User: Which surface of this cupin domain protein from Cytophagales does the nanobody cover?

Target: MKETDKSQPAGTPRNEHMHTTDLTALAQELKGEENWQKTGRGSRTVLKSETLRIVLNVMRAGSEIKPHQAPGPISVQVLQGRIKFITGAGAVELTNGKLLTLQAHMRHSVEAIEESTFLLTVSPLPSKA

Starting nanobody: QVQLQESGGGLVQAGGSLRLSCAASGNISSINSMGWYRQAPGKEREFVAAIFRSGSTAYADSVKGRFTISRDNAKNTVYLQMNSLKPEDTAVYYCASGGFRYWGQGTQVTVSS

Predicted structure:
């Protein structure tokens, strides 16, 4: 619940430095988009700054994200479903409530064992000169 | 270019079995995972089973314990063994690559009561 605020039109937040996102509603929105049908995936950037990136991902059962790496350390939090997260060091399955962290520049891939929603957080490292 | 060709569909009585095949040809080095999806008349296409690059498998709840997906890398073919078939399994079955870029034409499976 938001604390008592000053005069503002109803429904207009005063806290321009504080934002909220309904991740459940956003995931459902992504699953209604054409990209979901074409690729079995959807994503939406929730926050992007120089030091923090947050992306919501949805995956259809049977879809995959091919091996890649991130520009900084990441966390992956599964909100719904089951994914297999694969690195050169091994693989783990993640379900609701599980959180994985991974060091920068570690290659990884994702396989959706079930229809899944997960939250990716990245802390980008500065580019080298 | 990848072509996917299903075979093995047909008419079967409830309780029976069928094996579907999906043969891949063309630039198959770009295919890492394969899956089966089905669509009954008037319904949305639904996931049935997948086999991934890692060798992991996934199944829809409605088919777990009855259907088995497998892969023969030498033949570039993915199979769906369907046992204990029920009338609700009646549908057109499609194979697809894991990125959904390539789809077969579909094969009809009809399960009579």
């Amino acid at each position: 619940m938001k604390e008592t605020d000053k005069s503002q039109p109803a429904g207009t937040p005063r806290n321009e430095h504080m934002h909220t996102t309904d991740l459940t509603a956003l995931a459902q929105e992504l699953k209604g988009e054409e990209n979901w049908q074409k690729t079995g995936r959807g994503s939406r950037t929730v926050l992007k700054s120089e030091t923090l990136r947050i992306v919501l991902n949805v995956m259809r059962a049977g879809s995959e994200i091919k091996p890649h790496q991130a520009p900084g350390p990441i966390s992956v939090q599964v909100l719904q479903g089951r994914i297999k997260f694969i690195t050169g060091a091994g693989a783990v399955e993640l379900t609701n409530g599980k959180l994985l962290t991974l060091q920068a520049h570690m290659r990884h891939s994702v396989e959706a064992i079930e229809e899944s929603t997960f939250l990716l957080t990245v802390s980008p490292l500065p580019s080298k000169a | 270019q990848v072509q996917l060709q299903e075979s093995g569909g047909g008419l079967v009585q409830a309780g029976g079995s069928l094996r579907l095949s999906c043969a891949a040809s063309g630039n198959i080095s770009s295919i890492n995972s394969m899956g089966w999806y089905r669509q009954a008349p008037g319904k949305e296409r639904e996931f049935v089973a997948a086999i991934f690059r890692s060798g992991s498998t996934a199944y829809a709840d409605s088919v777990k314990g009855r259907f088995t997906i497998s892969r023969d890398n030498a033949k570039n073919t993915v199979y769906l063994q369907m046992n204990s078939l029920k009338p609700e399994d009646t549908a057109v079955y499609y194979c697809a690559s894991g990125g959904f870029r390539y789809w077969g034409q579909g094969t009809q499976v009809t399960v009579s009561s």

Advisor: It covers a patch of strands and loops, centered on the target's Arg60 to Pro67 and flanked by Lys38 to Arg41, Lys84, and Glu111 to Ile113. Numbering runs sequentially along each chain, with no antibody scheme. All structures and changes in binding here are computed predictions, not measurements.

User: What happens with Gly99 to Tyr, in the nanobody's CDR3?

Advisor: It gives a predicted loss. Glycine only grazes the target's Lys38 and Thr39, while tyrosine lies against Glu64 and Lys66. The added contact doesn't explain the loss, though the loop may need glycine's flexibility. The starting sequence remains the parent, the best design so far.

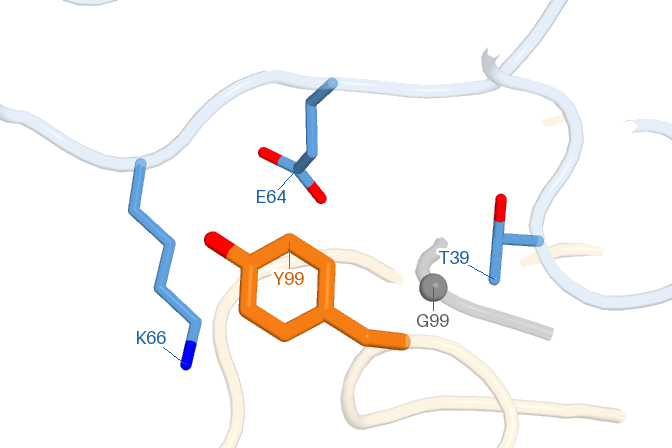
Binder Gly99 to Tyr near target Thr39, Glu64 and Lys66, with the old side chain gray, the new one orange and target residues blue. In every panel, a dashed line is a polar contact in that particular model; the description keeps to bonds found in a majority of the models.

User: And Ser56 to Gly, in CDR2?

Advisor: This design is less likely to bind, by the model. Serine hydrogen-bonds to the target's Lys84, and glycine has no hydroxyl to offer. That may be the cause, but the design can't be placed reliably on the target.

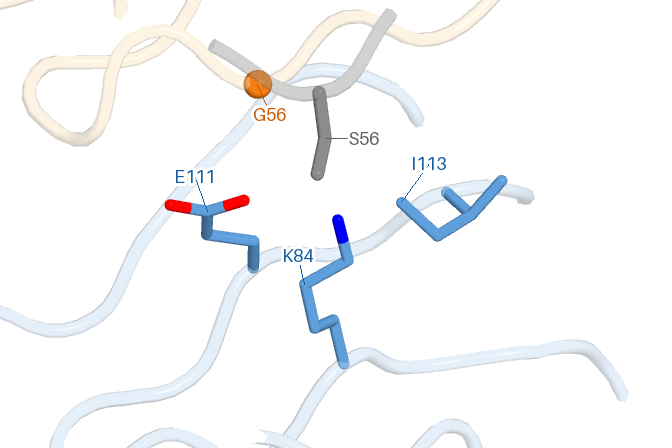
Binder Ser56 to Gly, with target Lys84, Glu111 and Ile113.

User: What about Ala50 to Tyr, also in CDR2?

Advisor: It is expected to hurt badly. Alanine just brushes the target's Gly62, and the tyrosine design has no dependable binding position. There is probably too little room for a ring against that strand.

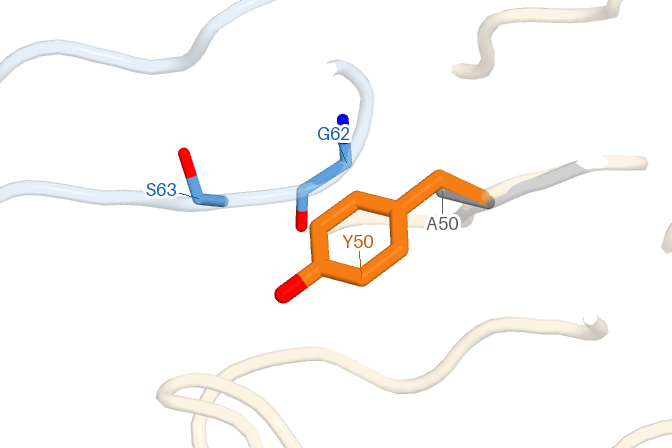
Binder Ala50 to Tyr, overlaid on the parent's pose, with target Gly62 and Ser63.

User: How does Asn32 to Tyr fare, in CDR1?

Advisor: It brings a predicted gain. Asparagine rests against the target's Glu64 alone, whereas tyrosine also reaches Lys66 and Pro67. A flat aromatic ring plausibly suits the proline and the hydrocarbon parts of those long side chains. This design becomes the parent.

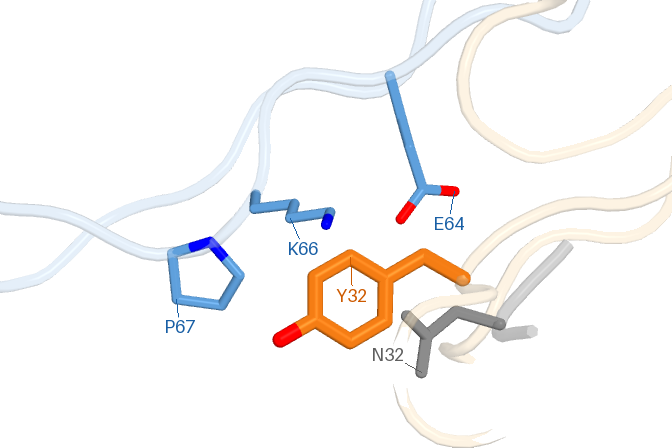
Binder Asn32 to Tyr, with target Glu64, Lys66 and Pro67.

User: What does Ser33 to Tyr do next door?

Advisor: The result is a large predicted loss. In the parent, serine lightly touches the target's Gly62 and Glu64. With tyrosine, the model settles on no trustworthy arrangement, perhaps because the ring crowds the strand.

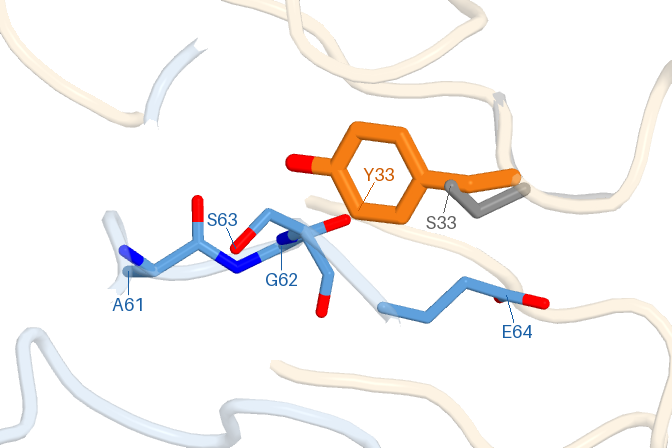
Binder Ser33 to Tyr, overlaid on the parent's pose, with target Ala61 through Glu64.

User: Suppose the mutation is Tyr32 to Glu?

Advisor: That design is much less likely to bind, by the model. It gives up the ring that covers the target's Glu64, Lys66 and Pro67, and its placement is uncertain. A negative charge near Glu64 may add repulsion.

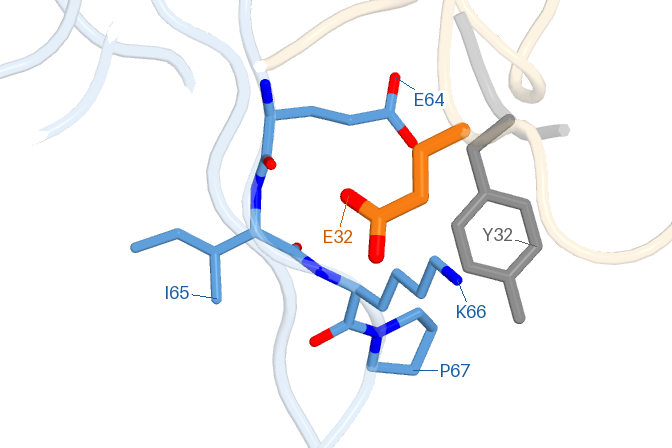
Binder Tyr32 to Glu, overlaid on the parent's pose, with target Glu64 through Pro67.

User: And Tyr32 to Ser?

Advisor: It is expected to hurt. Serine hydrogen-bonds to the target's Glu64 but is too short to span Lys66 and Pro67. The bond apparently doesn't repay the lost packing, so tyrosine stays.

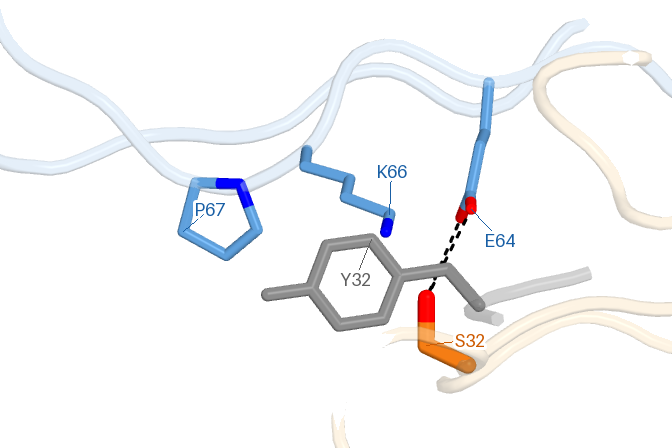
Binder Tyr32 to Ser, with target Glu64, Lys66 and Pro67.

User: How about Gly99 to Ala?

Advisor: The prediction is a loss. Both residues merely skim the target's Thr39, so the contacts offer no explanation. Together with the tyrosine result, this suggests a backbone shape that glycine adopts more easily.

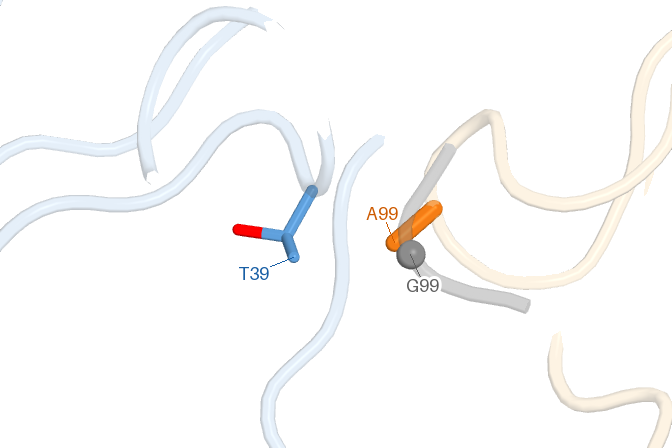
Binder Gly99 to Ala, with target Thr39.

User: What comes of Phe100 to Gly, in CDR3?

Advisor: This mutation is expected to help. Phenylalanine sits against the target's Thr39, Gly40, Arg60 and Ser63, while glycine makes only faint contact with Lys38, Thr39 and Arg60. Backbone hydrogen bonds appear elsewhere, from binder Ser33 to target Glu64 and from binder Gly99 to target Arg60. Removing the ring may let the loops settle closer. The parent now carries both Tyr32 and Gly100.

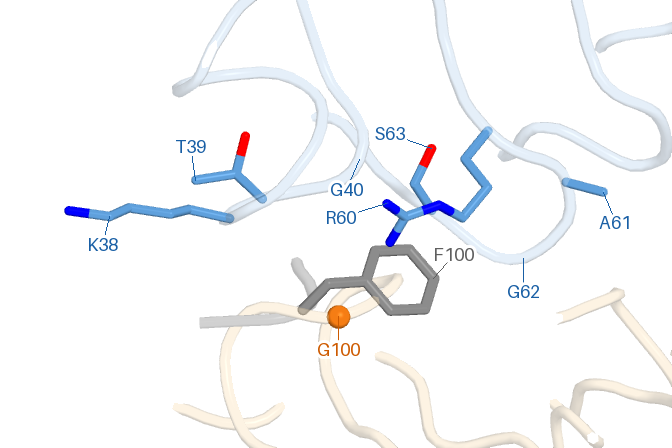
Binder Phe100 to Gly, with target Lys38 through Gly40 and Arg60 through Ser63.

User: And Arg101 to Asp, the next residue along?

Advisor: The design is less likely to bind, by the model. Arginine sits near the target's Arg41, a pairing of like charges, yet aspartate makes no salt bridge there and only grazes Lys66. Binder Ser33 also loses its hydrogen bonds to target Gly62 and Glu64, and binder Tyr37 loses its bond to target Ala61. Those losses probably outweigh any relief from repulsion.

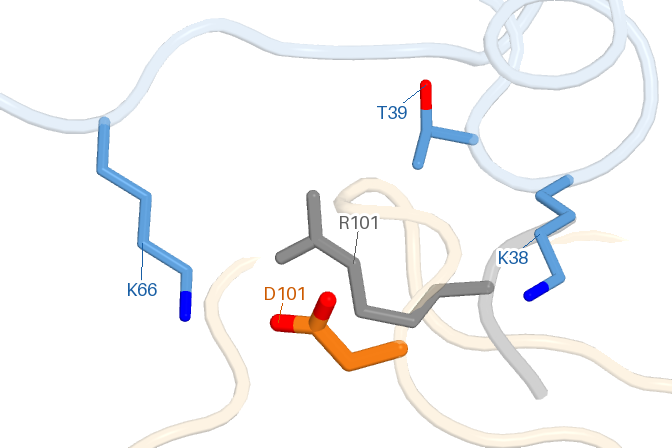
Binder Arg101 to Asp, with target Lys38, Thr39 and Lys66.

User: What does Ser56 to Gln do?

Advisor: It produces a predicted loss. Glutamine keeps a hydrogen bond to the target's Lys84 and adds packing against Lys84 and Ile113, so the contacts alone don't account for it. Holding a longer, more flexible side chain in place may carry a cost.

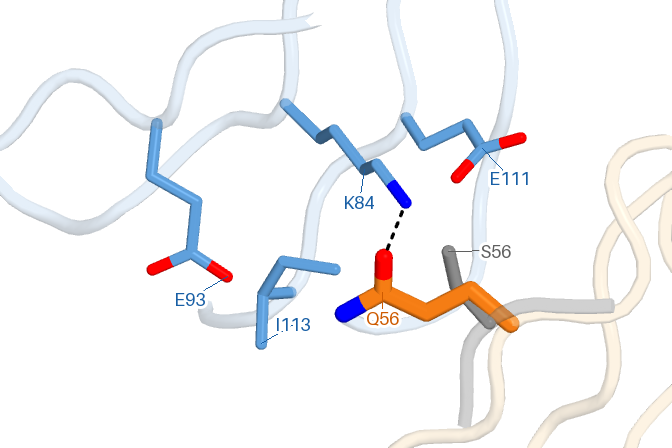
Binder Ser56 to Gln, with target Lys84, Glu93, Glu111 and Ile113.

User: What about Gly99 to Leu?

Advisor: Here the predicted loss is large. Glycine's backbone bond to the target's Arg60 goes, leucine scarcely reaches Glu64, and the nanobody shifts. Binder Ser54 gains contact with target Lys84, but the binder's CDR1 loses Ser30's bond to Lys66, Tyr32's packing on Glu64 and Ser33's bond to Gly62. All the replacements tried suggest this position tolerates side chains poorly.

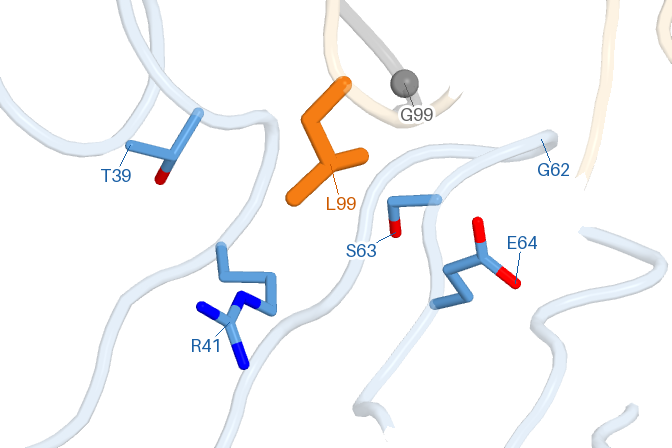
Binder Gly99 to Leu, with target Thr39, Arg41 and Gly62 through Glu64.

User: How does Tyr32 to Arg turn out?

Advisor: It is expected to hurt considerably. Arginine forms a salt bridge with the target's Glu64 and still lies along Lys66, but leaves Pro67. Backbone hydrogen bonds from binder Ser30 to target Lys66 and from binder Ser33 to target Glu64 disappear too. Since neither charge matches tyrosine, the ring's fit seems to matter more than charge pairing.

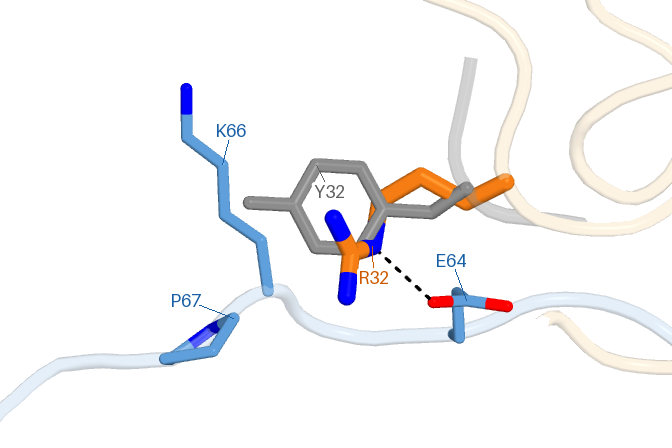
Binder Tyr32 to Arg, with target Glu64, Lys66 and Pro67.

User: And Ser30 to Asp, in CDR1?

Advisor: Predicted binding is essentially unchanged. Serine's backbone bond to the target's Lys66 gives way to a glancing contact, and binder Tyr32 comes off target Pro67. Meanwhile, binder Phe52 gains packing on target Ala112, and binder Ser54 gains a backbone bond to target Glu111. These changes may cancel, and the parent keeps serine.

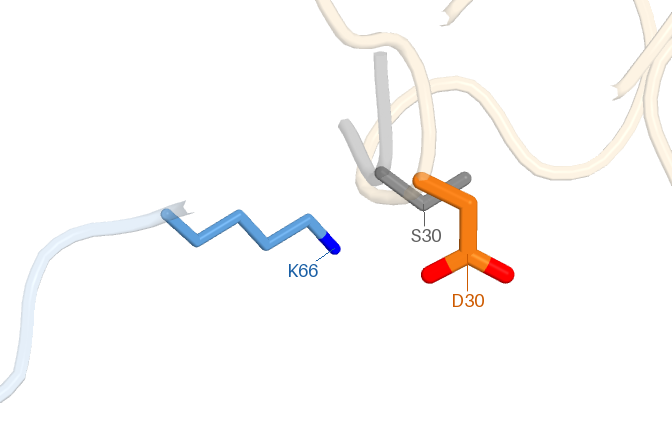
Binder Ser30 to Asp, with target Lys66.

User: What happens with Ser56 to Val?

Advisor: It makes the nanobody less likely to bind, by the model. Valine leans on the target's Lys84 but cannot replace serine's hydrogen bond, and a new salt bridge from binder Arg53 to target Glu64 doesn't make up the difference. Alongside glycine and glutamine, this suggests the site prefers a side chain that is both short and polar.

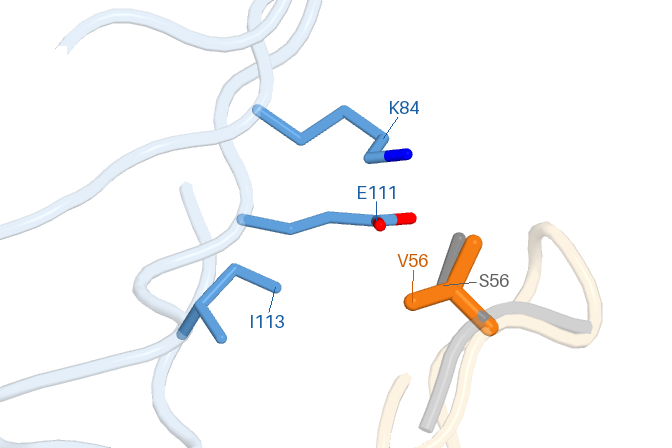
Binder Ser56 to Val, with target Lys84, Glu111 and Ile113.

User: Which design is best overall?

Advisor: The one combining Asn32 to Tyr with Phe100 to Gly. It shows a large predicted gain over the start, with moderate confidence in the modelled interface.

Best design: QVQLQESGGGLVQAGGSLRLSCAASGNISSIYSMGWYRQAPGKEREFVAAIFRSGSTAYADSVKGRFTISRDNAKNTVYLQMNSLKPEDTAVYYCASGGGRYWGQGTQVTVSS

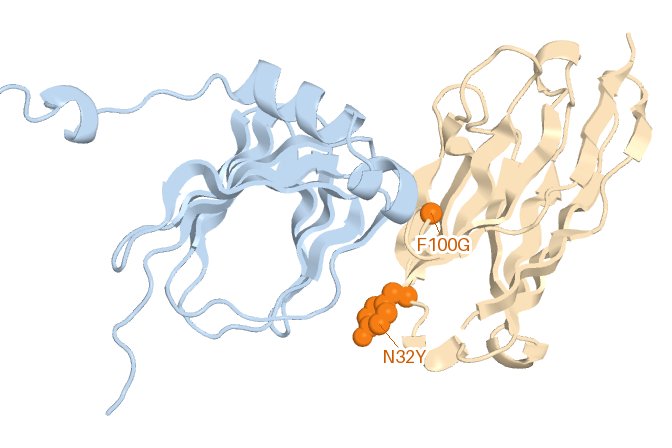
The final complex, with the target pale blue, the binder pale orange and the positions changed from the start as orange spheres.

User: So what does this target want from a binder?

Advisor: The predictions favor a close fit along the target's Arg60 to Pro67. They favor tyrosine at binder position 32, spanning target Glu64, Lys66 and Pro67, and small residues at binder positions 33 and 50, beside target Gly62. Glycine is preferred at binder positions 99 and 100, where the loop's backbone bonds to target Arg60, and serine at 56, facing target Lys84.

The binder's Tyr37 and Phe47 sit against the target's Arg60 to Gly62, while its Phe52, Ser54 and Ala58 cover target Glu111 and Ile113. These contribute to the modelled interface, though no mutation tests them.

The predictions argue against bulk at binder positions 33, 50, 99 and 100, either charge at 32, and aspartate in place of Arg101. Extra packing or a new salt bridge is no assurance of a predicted gain, especially when hydrogen bonds along the target's central stretch are lost.